The starting design was a helical minibinder of 84 residues, modelled against Immunity protein 50 of a polymorphic toxin system from Burkholderiaceae. It laid its first three helices across the target's strands and adjoining loops, with a later loop reaching one edge of the site.

Target sequence: MMSGAFDFWTGELAVDTGAKLAPRRTTRADLIAAGWTTLDSQSDWETLSVNQIMIWGHSFAVSARFHEGRFVAIDCLWNDGSILKQDWSATEDDLIREKKALSTLIASKGQTALAVTSLGVDAFEFSWGTISVRADPRSMMVLLSIAYT

Starting binder sequence: SRLLRFLQDVKDAGKDDPEAKRLLPTSLKSNQKEGFLKEAAKMPKEDLEKVKEILEELKKDFPEELKKEAQEVIDEAEKQIAKQ

Predicted starting complex, target first:
């Protein structure tokens, strides 16, 4: 079981298997060597994933996105949240409720306040990038995304 | 069904909406795959045939491991069609 520590100051995720997800440093080869697998590879985009990293005391399915070979973002699904258990039975209100719960977690752990909020998206802004939480009724998912500038 | 609508959206997404195309692999590799299987068990035959058709098309571009996940859903759809 992998555990990760996220540094809100740098935007870096350090995983206890030795991988460090950091803008401009993380390579595809590093993650493959650390046991990540290819989730998707189309055109100039590639996504590597692991099924579970424990972050902030919660389980997340974590994906690392590469564009033109450059590490650009992390996506997280909240494994022990309610939406993954409800799947296609969830309502839009359920999605919004989970978005808010996950945003509250981020605000607490990062000791930071929302920069932007809307019905479907909450966002936190940092010098290194953005953390967003999106309630997506198209896919019935709540997606936590860490995107680097 | 929401599932069929989602798959249709992914199929119809072009270069203009790469987000839609990215979401399907994420869903298939997560606990949401079980939701695909449960939903397929409830769907009428004509919708299941569309689900199969769309997934057969989309999986052509998937990595081999993801093709296996998609094939599980296709196989379940075929099973449910045979019951109807």
């Amino acid at each position: 079981m992998m555990s990760g520590a996220f540094d809100f100051w740098t935007g870096e995720l350090a995983v206890d298997t030795g991988a460090k997800l950091a803008p401009r440093r993380t390579t595809r080869a590093d993650l493959i060597a650390a046991g990540w697998t290819t989730l998707d590879s189309q055109s100039d985009w590639e996504t590597l994933s692991v099924n579970q990293i424990m972050i902030w005391g919660h389980s997340f399915a974590v994906s690392a996105r590469f564009h033109e070979g450059r590490f650009v973002a992390i996506d997280c699904l909240w494994n022990d949240g309610s939406i993954l258990k409800q799947d296609w039975s969830a309502t839009e209100d359920d999605l919004i409720r989970e978005k808010k719960a996950l945003s509250t977690l981020i605000a607490s752990k990062g000791q930071t306040a929302l920069a932007v909020t809307s019905l479907g998206v909450d966002a936190f802004e940092f010098s290194w990038g953005t953390i967003s939480v999106r309630a997506d009724p198209r896919s019935m998912m709540v997606l936590l995304s860490i995107a680097y500038t | 069904s929401r599932l069929l609508r989602f798959l249709q959206d992914v199929k119809d997404a072009g270069k203009d909406d790469p987000e839609a195309k990215r979401l399907l692999p994420t869903s298939l590799k997560s606990n949401q795959k079980e939701g695909f299987l449960k939903e397929a068990a409830k769907m009428p035959k004509e919708d299941l045939e569309k689900v199969k058709e769309i997934l057969e098309e989309l999986k052509k571009d998937f990595p081999e491991e993801l093709k296996k996940e998609a094939q599980e859903v296709i196989d379940e759809a075929e099973k449910q069609i045979a019951k109807q």

Binder residues Arg2, Leu3, Phe6 and Phe36 gathered around the target's Trp88, an aromatic side chain on a loop. Nearby, binder Gln32 hydrogen-bonded to the backbone of target Ser139 and Met140. Binder Asp17 and Arg22 formed salt bridges with target Arg138 and Asp75, respectively, while binder Pro25 and Lys29 rested against target Leu39, on a strand. Every structure described here, and every gain, loss or lack of change, was estimated by computation and not measured.

The first mutant, R22E+Q32L, was expected to reduce affinity sharply. In binder helix 2, Arg22 had paired with target Asp75 while lying against the like-charged Arg65. Glutamate might suit that arginine, but would confront the aspartate with another negative charge. In helix 3, leucine lacked the amide through which Gln32 had bonded to the target's backbone. The mutant could not be placed reliably, and the damage could not be assigned to either swap alone. The starting design remained the current lead.

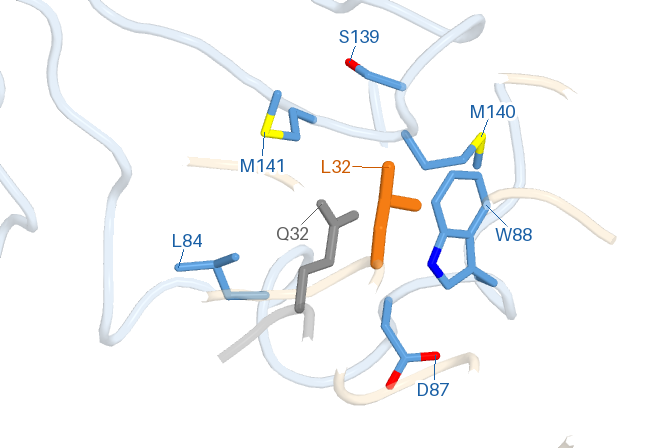
Q32L is laid onto the earlier pose near target Asp87, Trp88, Ser139 and Met140, with the old side chain gray, the new one orange and target residues blue. Here and below, any dashes link polar atoms that lie close in one sampled model; the text counts only contacts that most of the models share.

With L66D, predicted affinity fell steeply. Leu66, in binder helix 5, had only grazed target Leu39, yet the mutant had no dependable binding pose. So slight a contact hardly explained the loss. A carboxylate may have been costly beside a hydrophobic patch, or the leucine may have supported the binder's own fold.

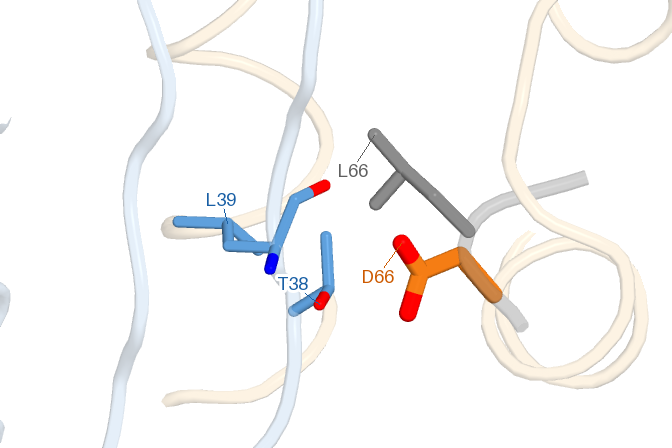
L66D is shown beside target Thr38 and Leu39.

R2V was computed to be strongly unfavorable. From binder helix 1, Arg2 had hydrogen-bonded to the backbone of target Trp88 and Ala90 and lain against Trp88 and Met140. Valine has neither that reach nor any side-chain hydrogen-bond donor, which probably explained why no convincing complex emerged. The swap was dropped.

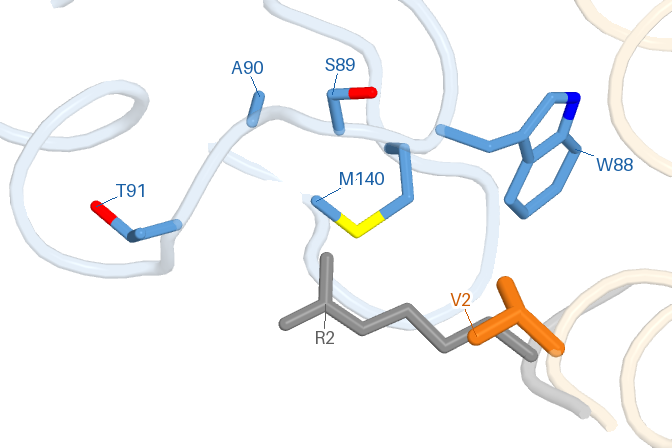
R2V is overlaid on the earlier pose, with target Trp88, Ala90 and Met140.

P63F left predicted affinity about where it had been. The proline, in a binder loop, had touched target Thr38 and Asp40. Phenylalanine kept only the threonine contact, while elsewhere binder Gln32 came against target Leu84. The larger ring apparently found little extra surface to cover, and the starting design stayed in place.

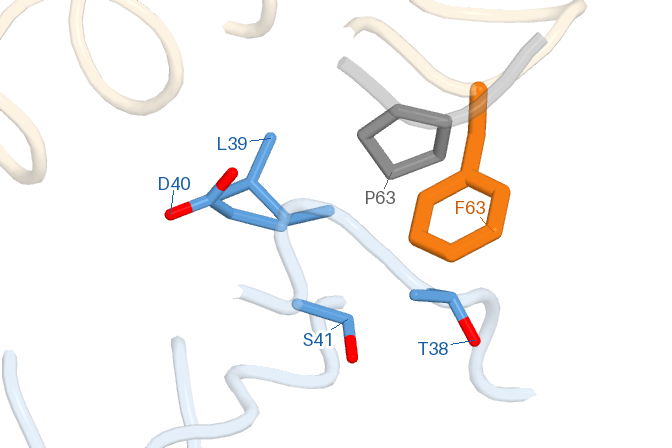
P63F appears alongside target Thr38, Leu39 and Asp40.

A20L outperformed the starting design in silico. Ala20, in binder helix 2, had scarcely reached target Arg138, whereas leucine packed against it. Arginine offers a stretch of methylene groups as well as a charge, so a longer nonpolar neighbor plausibly complemented the salt bridge from binder Asp17. Elsewhere, binder Asn31 gained a hydrogen bond to target Asn79, and binder Gln32 met target Leu84 but lost its bond to the Ser139 backbone. This mutant became the current lead.

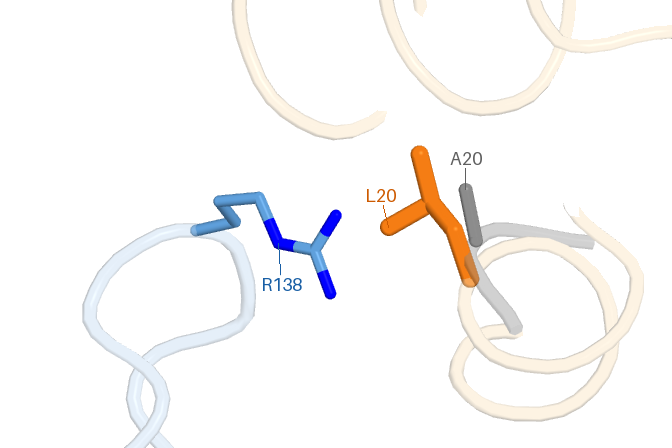
A20L is drawn with target Arg138.

Adding D17E made no appreciable difference to the modelled interaction. Both acids, from a binder loop, formed a salt bridge with target Arg138, suggesting that this flexible pairing could absorb an extra methylene. The hydrogen bond from binder Asn31 to target Asn79 disappeared without evident cost. Asp17 was retained.

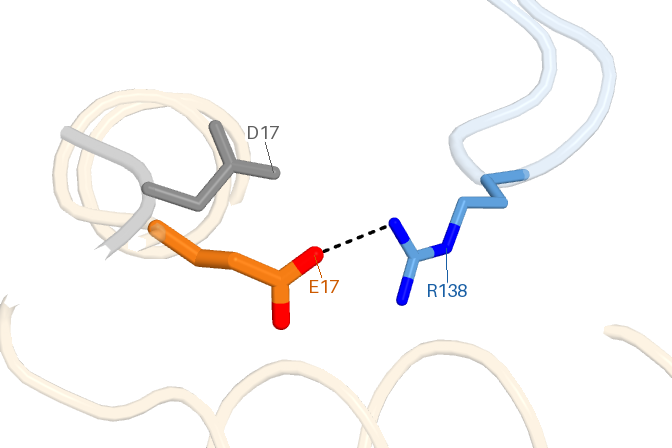
D17E is shown next to target Arg138.

The modelled interaction got stronger with L66V. Where the binder's leucine had only brushed target Leu39, the smaller valine packed against it. Valine branches close to the backbone, and that compact shape may have let helix 5 settle better against the strand. The gain came despite the loss of binder Asn31's hydrogen bond to target Asn79 and binder Pro63's contact with target Asp40. The current lead now carried A20L+L66V.

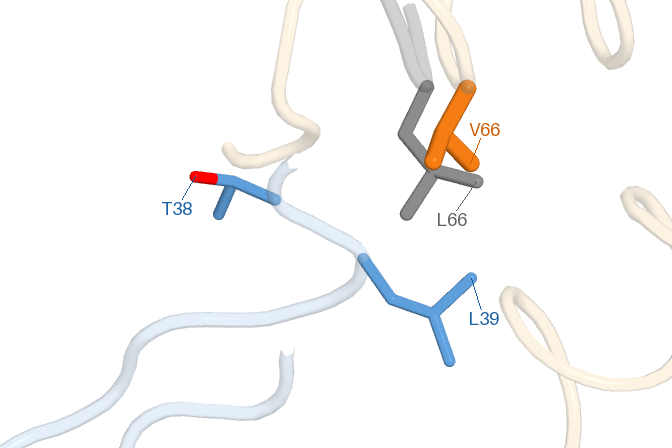
L66V is seen with target Thr38 and Leu39.

V66Y underperformed the current lead in silico by a wide margin. Tyrosine still lay against target Leu39 and added a hydrogen bond to target Ser49. Binder Glu19 also gained a salt bridge with target Arg134, and binder Pro63 again touched target Asp40. These contacts did not account for the result. Possibly the bulky ring disturbed a fit that valine had allowed, and valine was kept.

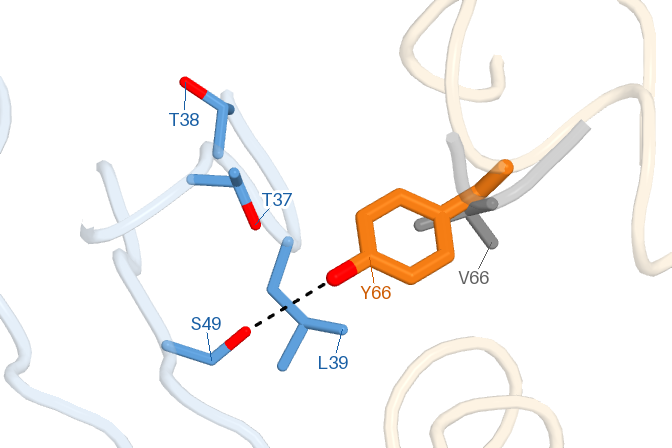
V66Y is shown among target Thr37, Leu39 and Ser49.

For Q32Y, the computed effect was a large loss of affinity. In the current lead, binder Gln32 hydrogen-bonded to the backbone of target Ser139 and Met140 and touched Met141. With tyrosine, no trustworthy pose was found. A glutamine amide can donate and accept hydrogen bonds at the end of a slim, flexible chain, and a rigid phenol probably could not reproduce that geometry.

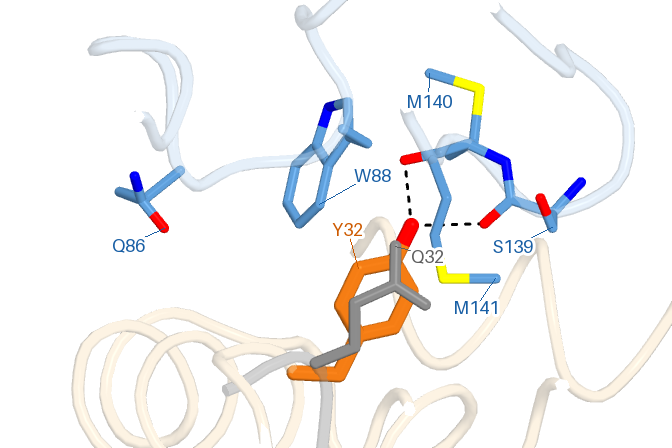
Q32Y appears with target Trp88, Ser139, Met140 and Met141.

F6M made the modelled interaction much weaker. Phe6, in binder helix 1, had packed against target Trp88, Arg138 and Ser139, and methionine reached the same residues, so the contacts offered no explanation. A flat, rigid ring may have filled the space better than a flexible thioether in this particular background. The current lead was unchanged.

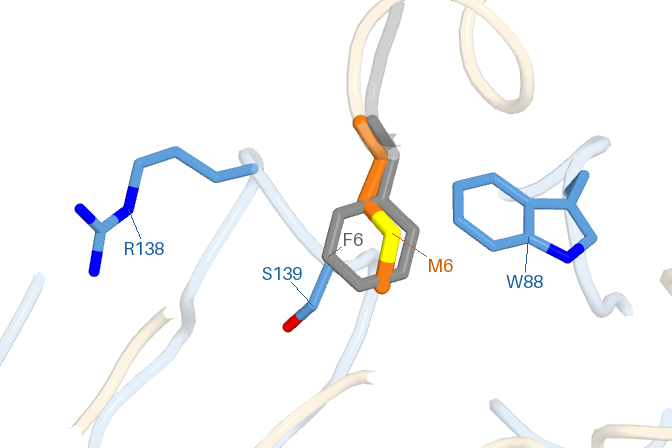
F6M is drawn beside target Trp88, Arg138 and Ser139.

The double mutant N31H+V66W was expected to reduce affinity greatly. In binder helix 3, Asn31 had been in marginal contact with target Asn79, and histidine leaned on target Leu84. Tryptophan kept valine's contact with target Leu39 and hydrogen-bonded to the Thr38 backbone. Binder Thr26 and Lys29 gained contacts too, but binder Pro63 and Glu65 lost theirs with target Leu39 and Thr37, respectively. Crowding around position 66 would agree with the tyrosine result, although the two swaps were not separated. Neither was kept.

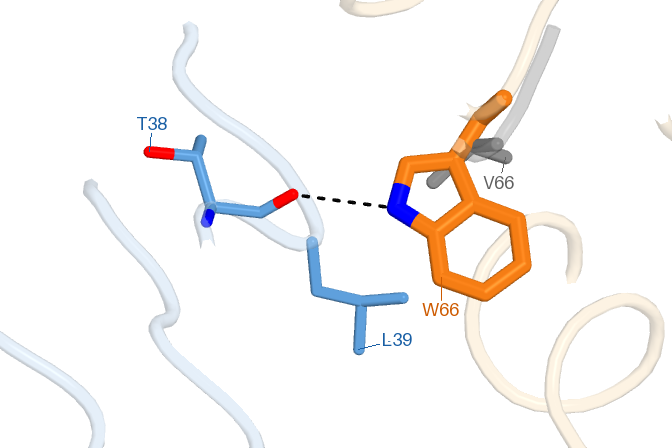
V66W is shown with target Thr38 and Leu39.

Predicted affinity also fell far with F6M+K38R. This time methionine touched only target Ser139, giving up the phenylalanine's contacts with Trp88 and Arg138. In binder helix 3, Arg38 formed a salt bridge with target Asp87, which lysine had hardly reached. Since F6M alone had been strongly unfavorable in the same background, it was the likelier cause, and the new charge pair did not rescue it.

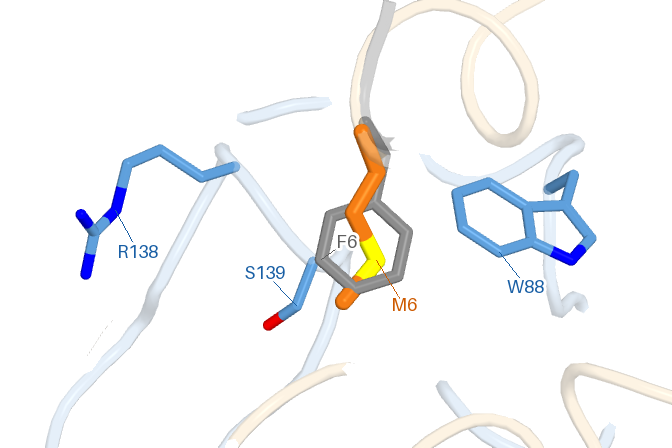
The F6M swap of this pair appears with target Trp88, Arg138 and Ser139.

N31Q was computed to be neutral. The longer binder side chain packed against target Asn79, where asparagine had made only glancing contact. Touching a polar loop residue perhaps gained little over remaining in water, and the swap was not carried forward.

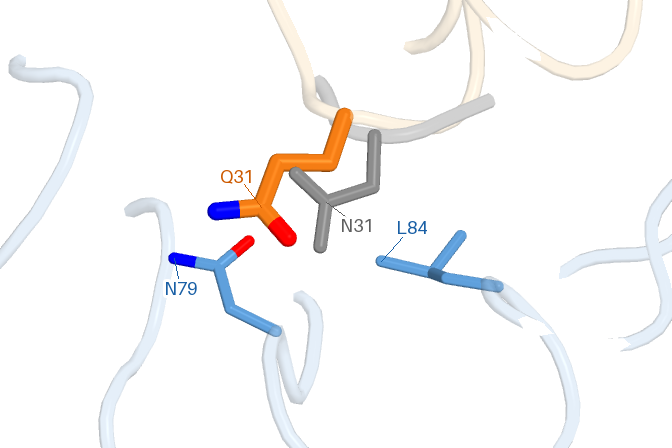
N31Q is seen near target Asn79 and Leu84.

K21R performed about as well as the current lead in silico. Lys21, in binder helix 2, had just skimmed target Gln42. Arginine packed against it and formed a salt bridge with target Asp40, while binder Pro18 and Pro63 met target Trp45 and Asp40, respectively. However, binder Asp17 and Leu20 both lost hold of target Arg138. Gains on one side of the interface seemed to offset losses on the other, and Lys21 stayed.

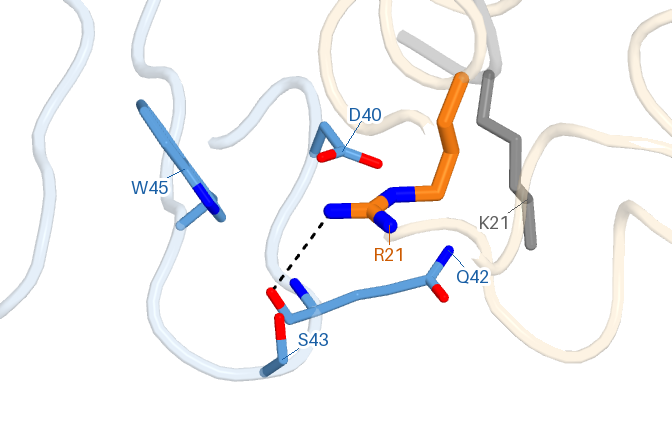
K21R is shown with target Asp40, Gln42 and Trp45.

Predicted affinity rose with P25A+E39V. In binder helix 2, alanine preserved the proline's contact with target Leu39 and restored a backbone amide hydrogen, which generally favors a regular helix. In binder helix 3, Glu39 had touched target Trp88, and valine packed against both Trp88 and Asp87, removing a negative charge from the vicinity of that aspartate. Either swap, or both, could have supplied the benefit. Binder Arg22, Gln32 and Lys38 gained contacts with target Asp40, Trp88 and Asp87, respectively, while binder Arg2 let go of Trp88. Both swaps joined the current lead.

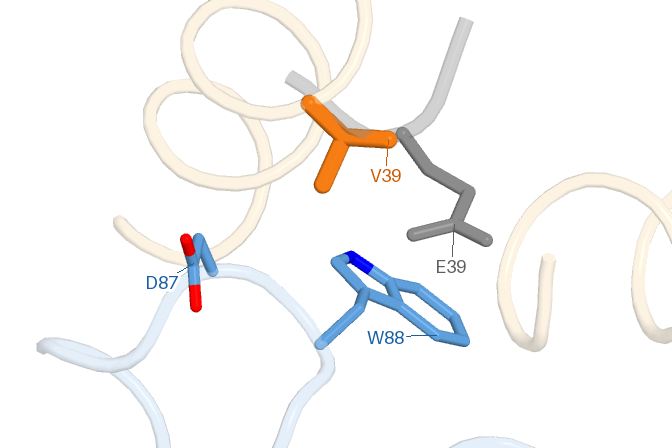
E39V is drawn next to target Asp87 and Trp88.

F36V had little effect on predicted affinity. Like the phenylalanine it replaced in binder helix 3, valine lay against target Trp88, so an aromatic ring did not appear essential there. Binder Arg22 and Pro63 picked up contacts with target Thr47 and Asp40, respectively, and binder Lys29 lost a hydrogen bond to target Asn51. Phe36 was retained.

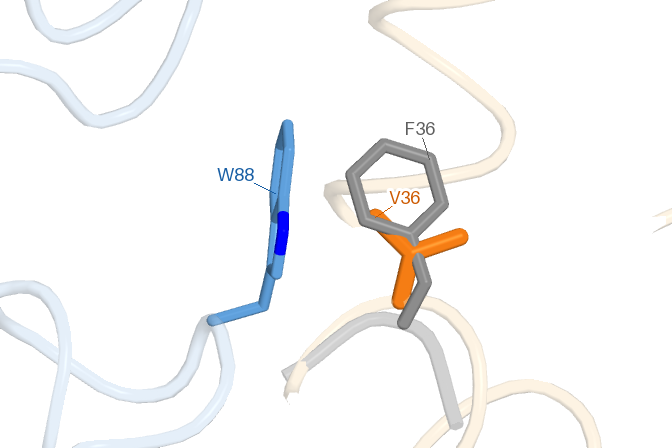
F36V appears beside target Trp88.

Q32W+V66W was computed to be highly unfavorable. Binder Trp32 packed against target Trp88 and made a backbone hydrogen bond with it, but the glutamine's bonds to target Ser139 and Met140 were gone. Binder Trp66, like valine, touched target Leu39. The whole binder shifted, forming some new contacts, including a salt bridge from its Arg2 to target Glu92. In exchange, binder Arg2, Phe6 and Asp17 parted from target Ala90, Trp88 and Arg138, respectively. Both positions had already responded poorly to tyrosine, so either indole might have forced the move. The mutant was set aside.

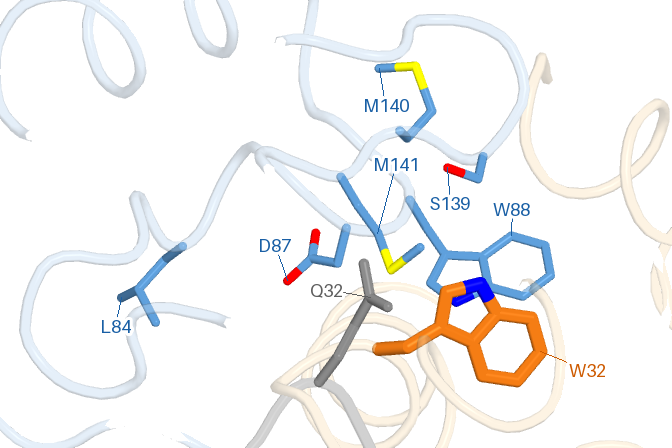
Q32W is shown among target Leu84, Trp88, Ser139 and Met140.

F6M, now made in the current lead containing P25A+E39V, left the modelled interaction about as strong as before. Methionine kept the binder's contacts with target Trp88 and Ser139 but not with Arg138. The contrast with its earlier large penalty showed that the swap depended on its background. Added packing around the target's Trp88 loop may have made the ring less necessary, though the contacts did not establish this. Phe6 was kept.

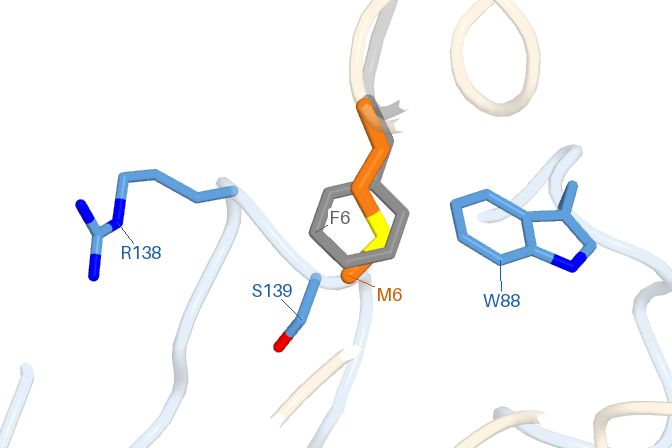
F6M is seen with target Trp88, Arg138 and Ser139.

The best design overall was A20L+P25A+E39V+L66V. It far outperformed the starting design in silico, and its interface was predicted with confidence.

Final binder sequence: SRLLRFLQDVKDAGKDDPELKRLLATSLKSNQKEGFLKVAAKMPKEDLEKVKEILEELKKDFPEEVKKEAQEVIDEAEKQIAKQ

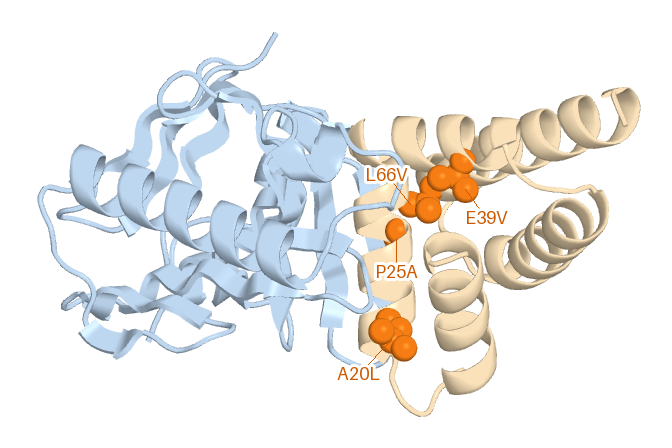
The whole final complex is shown with the target pale blue, the binder pale orange and the side chains that differ from the start as orange spheres.

Taken together, the predictions favored a binder that covered the target's Trp88, Leu39 and Arg138 with nonpolar side chains and secured them with well-placed polar groups. Around target Trp88, that meant binder Leu3, Phe6, Phe36 and Val39, the last tested only together with Ala25. Valine served equally at position 36, while phenylalanine was the safer choice at position 6, where methionine was tolerated only after P25A+E39V. At target Arg138, the predictions favored leucine at binder position 20 and accepted either acid at 17. At target Leu39, they favored compact hydrophobic partners, most clearly binder Val66.

The polar positions worth preserving on the binder were Gln32 and Arg2, both bonded to the target's backbone, and probably Arg22, which paired with target Asp75 but was never changed alone. The predictions argued against a short nonpolar residue at position 2, against replacing the amide at 32 with a hydrophobic or aromatic group, and against an acid or a large ring at 66. Extra salt bridges and hydrogen bonds at the margins brought no dependable gain in predicted affinity, which seemed to rest more on side chains of suitable size and on keeping the central backbone contacts.